Side-chain swaps in a nanobody against a DUF3224 protein

The target is a DUF3224 domain-containing protein from Candidatus Nitrosocosmicus arcticus.

Target sequence: MVLGDLAFEETGKFAGIRALPDGKVEATYQGTGKLFGTDYSSIYTGVATPHGGTLIAEFHGICTTKDGGSIGVWAHGRGRPTGSGLKASWRGGVIWQASSPKFARLNSVPGVWEFDVDEGGNFHLKVWEWK

Starting nanobody, numbered sequentially along its chain: DVQLVESGGGSVQAGGSLRLSCAASGKTARNLVMGWFRQAPGKEREGVAAGAFRFGVTYYADSVKGRFTVSLDNAENTVYLQMNSLKPEDTALYYCAAGETFWFPFITPENYDYWGQGTQVTVSS

The predicted pose of the binder on its target:
Amino acid sequence: MVLGDLAFEETGKFAGIRALPDGKVEATYQGTGKLFGTDYSSIYTGVATPHGGTLIAEFHGICTTKDGGSIGVWAHGRGRPTGSGLKASWRGGVIWQASSPKFARLNSVPGVWEFDVDEGGNFHLKVWEWK
Amino acid sequence: DVQLVESGGGSVQAGGSLRLSCAASGKTARNLVMGWFRQAPGKEREGVAAGAFRFGVTYYADSVKGRFTVSLDNAENTVYLQMNSLKPEDTALYYCAAGETFWFPFITPENYDYWGQGTQVTVSS
Repeated sequence: MVLGDLAFEETGKFAGIRALPDGKVEATYQGTGKLFGTDYSSIYTGVATPHGGTLIAEFHGICTTKDGGSIGVWAHGRGRPTGSGLKASWRGGVIWQASSPKFARLNSVPGVWEFDVDEGGNFHLKVWEWK
Repeated sequence: DVQLVESGGGSVQAGGSLRLSCAASGKTARNLVMGWFRQAPGKEREGVAAGAFRFGVTYYADSVKGRFTVSLDNAENTVYLQMNSLKPEDTALYYCAAGETFWFPFITPENYDYWGQGTQVTVSS
């Protein structure tokens, strides 16, 4: 097994959604969660691109930990609608840039994530280190 | 289980205005993607305007931008297409459609699950 421990677990909500040309969707969303037991908040911007009945996602964000650390997030993935509204299931990979020594371990490995969204844009995110 | 009934079509001179209505039943229109399509004789059905009103998202075809406005009346569960500065090229049978998922292009008819029977708009020069 190449997956490490669960690093991030987060819940949140889509905050804004814009239609772009060619069927692309830009979304902003924000959440809160725990990173190795430390509370954090997050903001993200992403673009979903239709691709043959599925979706390609690229997104970036910033996590700010309760103790003042900052973690940059760059991620890509694939998604599929799983119901009405915003309901969809997304999977992919991520790389980080953590500013503090406490979370510097994130700078040496990528992660993999699961991101599930309900009809109304409430989401649940889990991220594991890929060691 | 979703029914859509269009109304408000008719004849108007070029430069005039019409408002189409689409009364929805069976599900709350705010929770659907609501689209307007049109089809002129001998042409393919084309997307005109759409809204995912729960999320404040609207779409307009380039040919109607600035002239047409899509809106929702939540209390009446009714979607409107306000059509201003009408041109002869806007003459078509106009359809209301509703889709369950947000994630695909608003102008792709195959992504809409429910359709009305259409209302005729005729614009004379």

Every statement about binding here rests on computed assessments of predicted structures, with nothing measured.

The first mutant makes two swaps in the nanobody, T58F and E100T. In CDR2, Thr58 only grazes target Ala19, while in CDR3, Glu100 forms a backbone-to-backbone hydrogen bond with target Gly85. Predicted affinity falls, and the starting design remains the running best. The mutant cannot be placed reliably on the target, so its contacts offer no explanation and neither swap can be singled out.

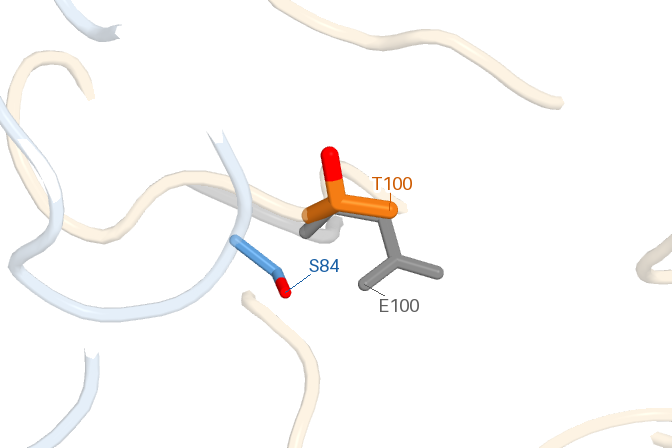
The E100T swap beside target Ser84, with the old side chain gray, the new one orange and the target blue. Here and below, any dashes link polar atoms that lie close in one sampled model; the text counts only contacts that most of the models share.

Next comes F102W, in CDR3. Phe102 rests against target Gly85 and Leu86, and its backbone hydrogen-bonds to that of Gly85. With tryptophan, predicted affinity is lower. No dependable binding mode emerges, but the larger double ring may be too bulky beside this target loop.

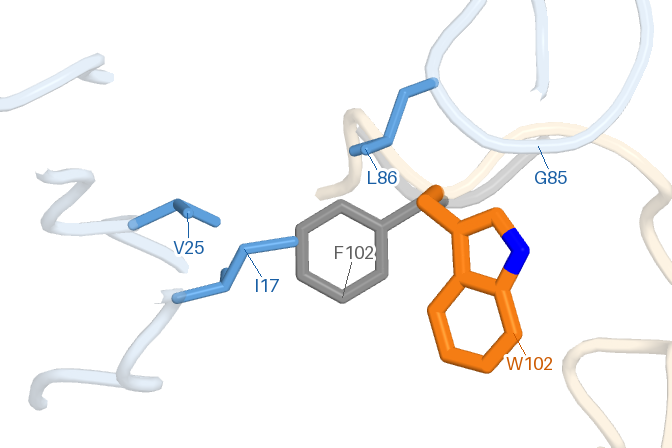
F102W with target Ile17, Val25, Gly85 and Leu86.

F102Q replaces the same ring, which lies on target Gly85 and Leu86, with a flexible polar side chain. Predicted affinity again falls below that of the start. The placement of Gln102 is uncertain, though an amide is plausibly a poor partner for the nonpolar target Leu86.

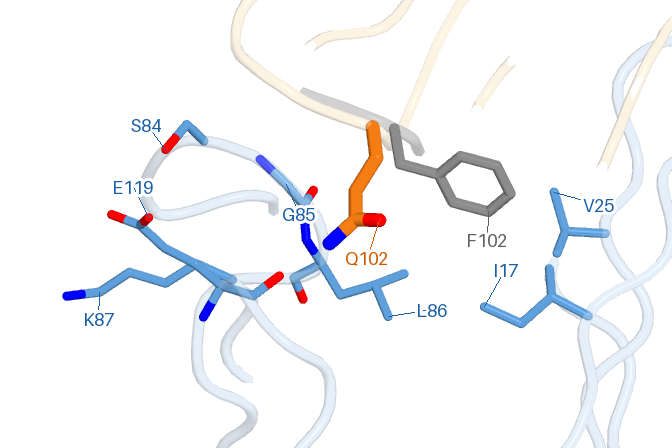
F102Q laid onto the earlier design's pose, near target Ile17, Val25, Gly85 and Leu86.

Another mutant combines T101I, F102W and F104W in CDR3. Thr101 brushes target Pro81, Gly83 and Gly85, Phe102 sits on target Gly85 and Leu86, and Phe104 meets target Gly53 and Pro81. The result is lower predicted affinity, with no trustworthy model of the complex. All three side chains grow, so crowding is possible, and F102W is already unfavorable alone.

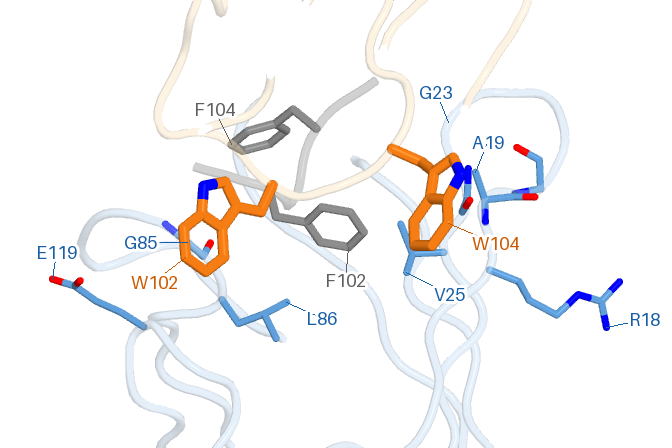
F104W and F102W laid onto the earlier design's pose, with target residues including Ala19, Val25 and Leu86.

F102L puts a branched aliphatic side chain where Phe102 contacts target Gly85 and Leu86. Predicted affinity rises, making this mutant the running best. Leu102 keeps the backbone bond to target Gly85 and the contact with Leu86, and now reaches target Val25. It no longer packs against Gly85, but binder Phe55 does. Together with the tryptophan and glutamine results, this suggests that position 102 suits a modestly sized hydrophobic residue.

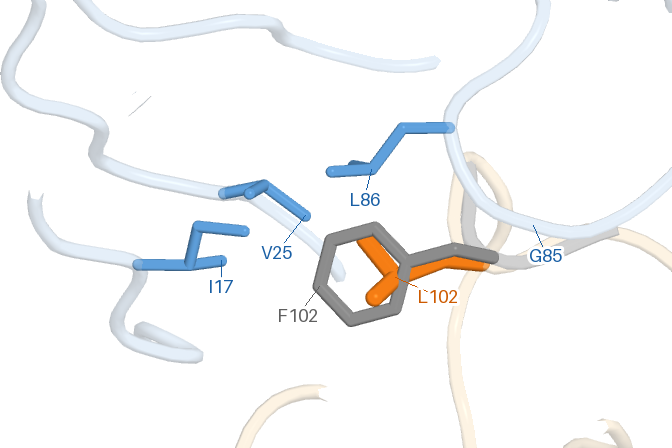
F102L among target Ile17, Val25, Gly85 and Leu86.

With Leu102 carried forward, the next mutant adds T101R, F104Y and P105H. Thr101 now lies against target Pro81 and hydrogen-bonds to the target backbone at Gly85. Phe104 touches target Gly53, Leu55 and Pro81, and Pro105 touches target Gly23 and Pro50. Predicted affinity falls sharply. The new contacts are unresolved, but bringing charged or polar groups onto these largely nonpolar surfaces is a likely cost.

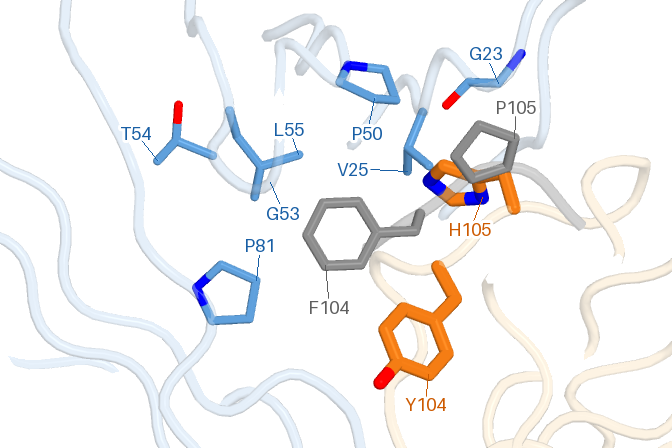
F104Y and P105H near target Gly23, Pro50, Gly53, Leu55 and Pro81.

E100K reverses a charge in CDR3. In the running best, Glu100 hydrogen-bonds to target Ser84 as well as pairing its backbone with that of target Gly85. Predicted affinity is essentially unchanged, and the swap is not adopted here. Lys100 leans on Ser84 in place of the hydrogen bond and keeps the backbone pairing, which suggests that the main chain matters more than the sign of the charge.

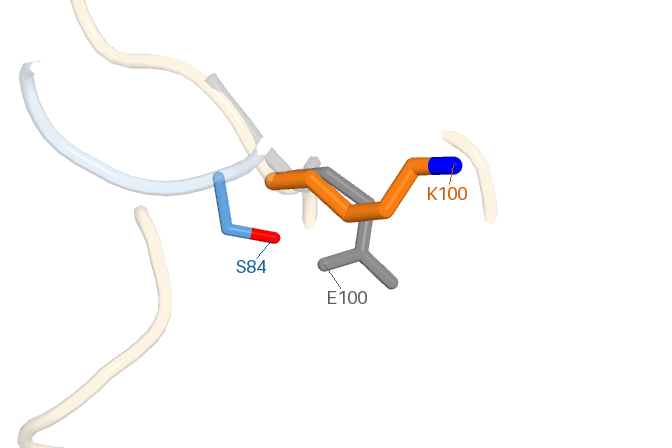
E100K beside target Ser84.

F55L, W103L and F104H change three aromatic residues together. In CDR2, Phe55 covers target Ile17, Gly85, Leu86 and Gly120. In CDR3, Trp103 nestles among target Phe14, Val25, Ala48, Leu55, Pro81, Leu86, Ala88 and Trp90, hydrogen-bonding to the Leu86 backbone, while Phe104 meets target Gly53, Leu55 and Pro81. Predicted affinity is far lower, and the mutant has no convincing placement. Leucine can neither fill a tryptophan's space nor donate its side-chain hydrogen bond, which probably matters, although the other swaps may contribute.

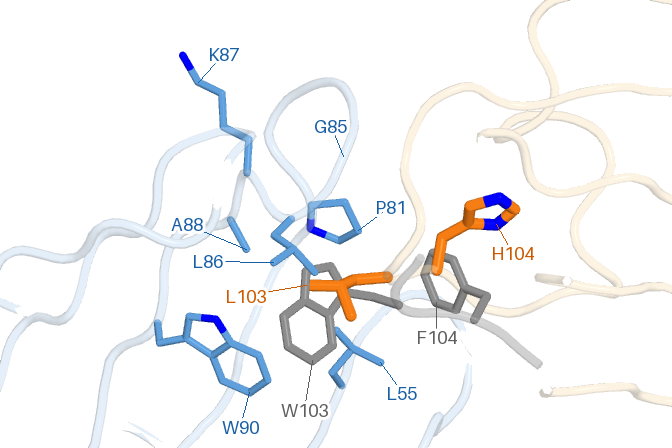
W103L and F104H with target Leu55, Pro81, Leu86, Ala88 and Trp90.

The single swap F106S changes a CDR3 residue that rests on target Ala19. Predicted affinity falls steeply, and the bound arrangement becomes uncertain. That small contact hardly explains so large an effect. The ring may also brace CDR3 in its binding shape, a job that a small polar serine would do poorly.

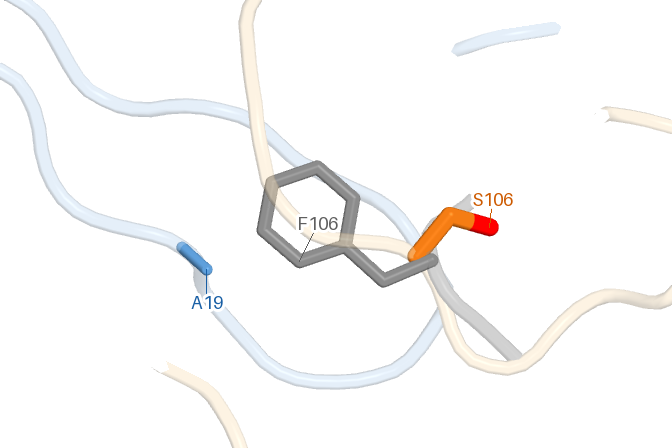
F106S laid onto the earlier design's pose, next to target Ala19.

F55Y, E100H and W103A come as a set. Phe55 spans target Ile17, Gly85, Leu86 and Gly120, Glu100 bonds to target Ser84 and Gly85, and Trp103 fills the hydrophobic pocket around target Phe14, Val25 and Trp90. This mutant's predicted affinity is much lower, with no reliable contacts to inspect. Alanine would leave the pocket nearly empty, the likeliest cause, though it is not tested separately.

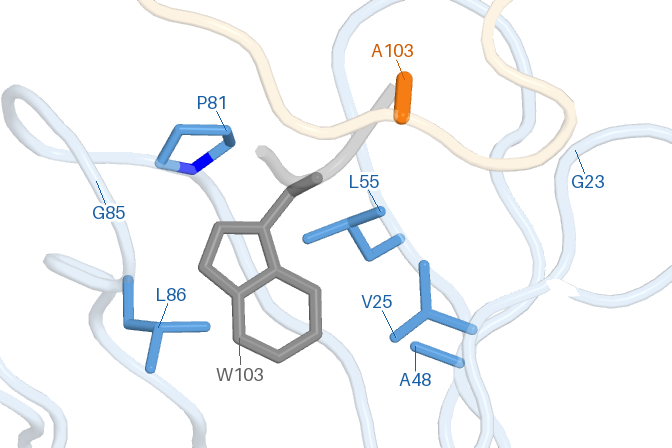
W103A laid onto the earlier design's pose, facing target Val25, Ala48, Leu55 and Leu86.

The following mutant joins E100K with L102V and F104L. Glu100 bonds to target Ser84 and Gly85, Leu102 contacts target Val25 and Leu86, and Phe104 lies on target Gly53, Leu55 and Pro81. Predicted affinity is higher, and all three swaps enter the running best. Lys100 rests on target Ser84, and Val102 gives up target Val25 to sit against Ile17, Gly85 and Leu86. Both keep their backbone bonds to Gly85. Leu104 retains target Gly53 and Pro81 but not Leu55. Since E100K alone is neutral, the gain may reflect a better fit of the smaller hydrophobic residues, though neither is isolated.

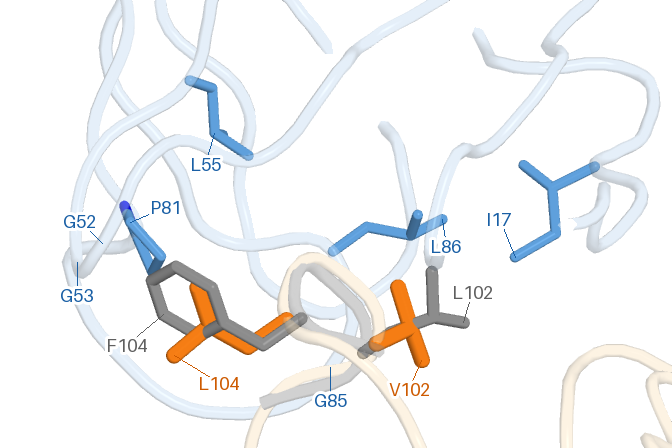
L102V and F104L with target Ile17, Gly53, Pro81, Gly85 and Leu86.

In CDR2, R54H replaces an arginine that only skims target Glu119 and Gly120. Predicted affinity falls a long way. His54 makes no lasting contact with the target, and neighboring binder Phe55 loses its contact with target Gly120. The long, positive arginine may attract Glu119 and help position Phe55, so a light contact need not mean a dispensable residue.

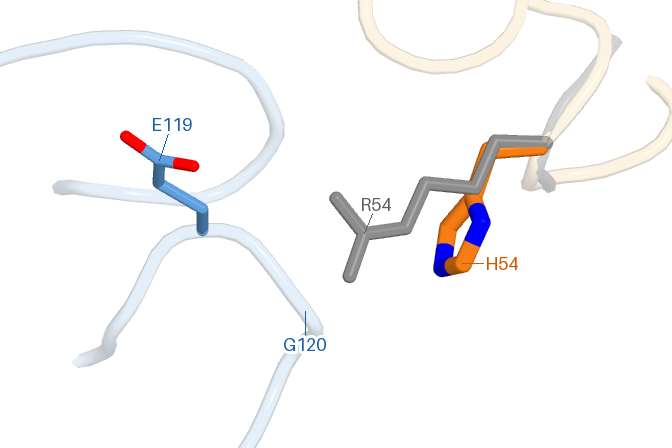
R54H near target Glu119 and Gly120.

F55L, V102T and F106W involve both CDR2 and CDR3. Phe55 and Val102 share target Ile17, Gly85 and Leu86, with Phe55 also reaching Gly120, and Phe106 touches target Ala19. Predicted affinity is far below that of the running best, and no clear binding mode is found. Threonine is shaped like valine but would bring a hydroxyl to a greasy patch. Losing the ring at 55 or enlarging the one at 106 could also be responsible.

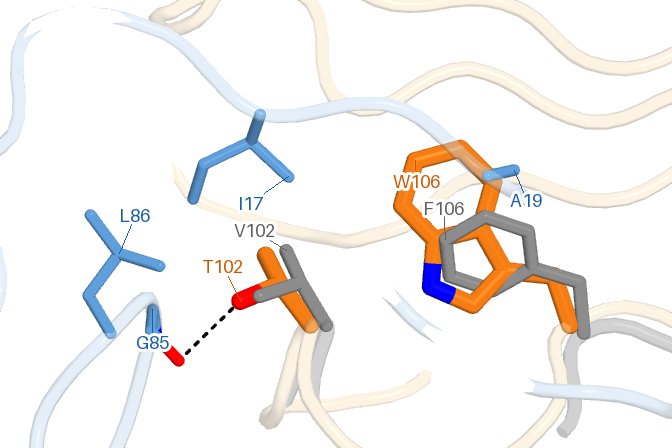
V102T and F106W with target Ile17, Ala19, Gly85 and Leu86.

F55P and V57P place two prolines in CDR2. Both original residues contact target Ile17, and Phe55 extends to target Gly85, Leu86 and Gly120. A large fall in predicted affinity follows. The complex is too uncertain to interpret, but proline restricts the backbone and lacks an amide hydrogen, so the pair may distort CDR2 as well as removing packing surface.

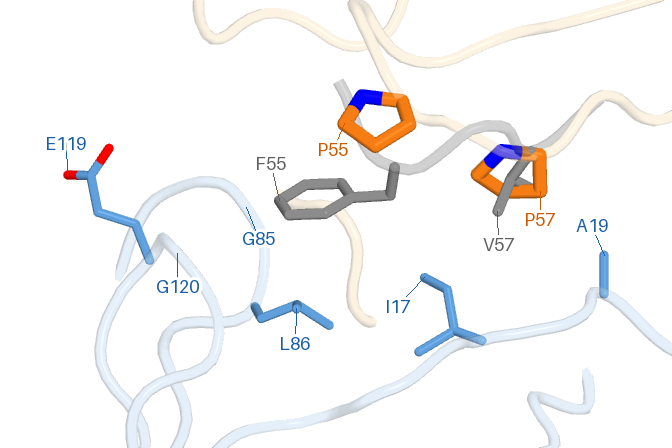
F55P and V57P laid onto the earlier design's pose, near target Ile17, Gly85, Leu86 and Gly120.

Back in CDR3, W103I is paired with L104Y. Trp103 occupies its pocket and bonds to the backbone of target Leu86, while Leu104 touches target Gly53 and Pro81. Predicted affinity is much lower, and the mutant's position on the target is unsettled. Isoleucine probably underfills the pocket, and tyrosine may be too large or polar at 104, but the two effects cannot be separated.

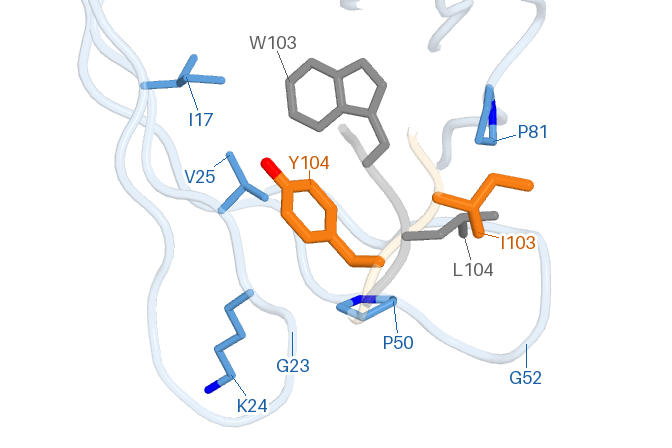
W103I and L104Y laid onto the earlier design's pose, with target residues including Val25, Pro50 and Pro81.

N31D in CDR1 and I107L in CDR3 alter Asn31 and Ile107, neither of which has a persistent target contact. Predicted affinity rises, and both swaps join the running best. Asp31 and Leu107 also make no consistent contact, and binder Leu104 loses its contact with target Gly53. The contacts do not explain the gain, though an indirect effect on loop shape is possible.

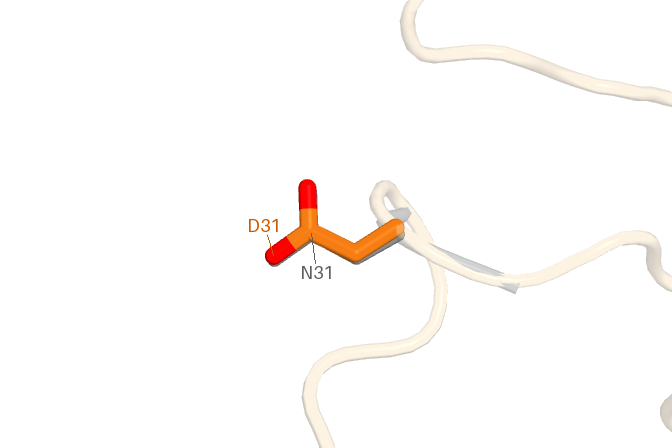
N31D, with no target residue close enough to be drawn.

This mutant is the best overall. It differs from the start by N31D, E100K, F102V, F104L and I107L, its predicted affinity is far higher, and its interface is modelled with confidence.

Final nanobody: DVQLVESGGGSVQAGGSLRLSCAASGKTARDLVMGWFRQAPGKEREGVAAGAFRFGVTYYADSVKGRFTVSLDNAENTVYLQMNSLKPEDTALYYCAAGKTVWLPFLTPENYDYWGQGTQVTVSS

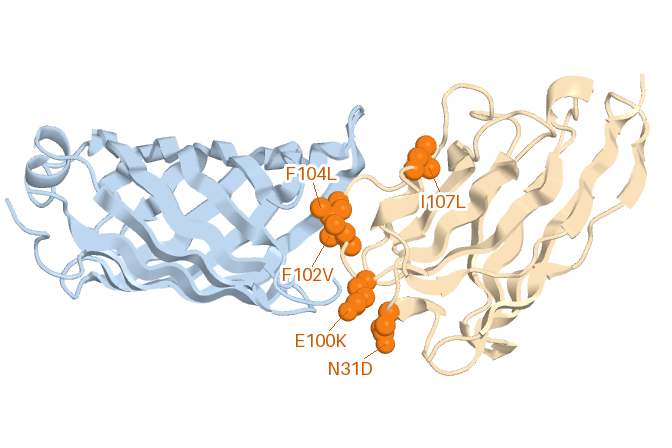
The whole final complex, with the target pale blue, the binder pale orange and the side chains that differ from the start as orange spheres.

Against this target, the predictions favor a largely hydrophobic CDR3 centered on Trp103, which fills the pocket formed by target Phe14, Val25, Ala48, Leu55, Leu86, Ala88 and Trp90 and hydrogen-bonds to the Leu86 backbone. Binder residues 100 to 102 hold the backbone of target Gly85 through hydrogen bonds. Position 100 accepts lysine or glutamate, Thr101 also rests on target Pro81, and position 102 does best with a compact nonpolar residue such as valine or leucine. Binder Leu104 meets target Pro81, Pro105 meets target Gly23 and Pro50, and the Phe106 ring covers target Ala19.

In CDR2, the favored design keeps Arg54 near target Glu119, hydrophobic Phe55 and Val57 over target Ile17, and Tyr59 against target Ala19 and Leu20. Single swaps argue against tryptophan or glutamine at binder position 102, serine at 106 and histidine at 54. With less certainty, because they appear only in combinations, the predictions also disfavor shrinking Trp103, replacing Phe55, putting prolines in CDR2, and placing bulkier or more polar side chains at 101, 104 and 105.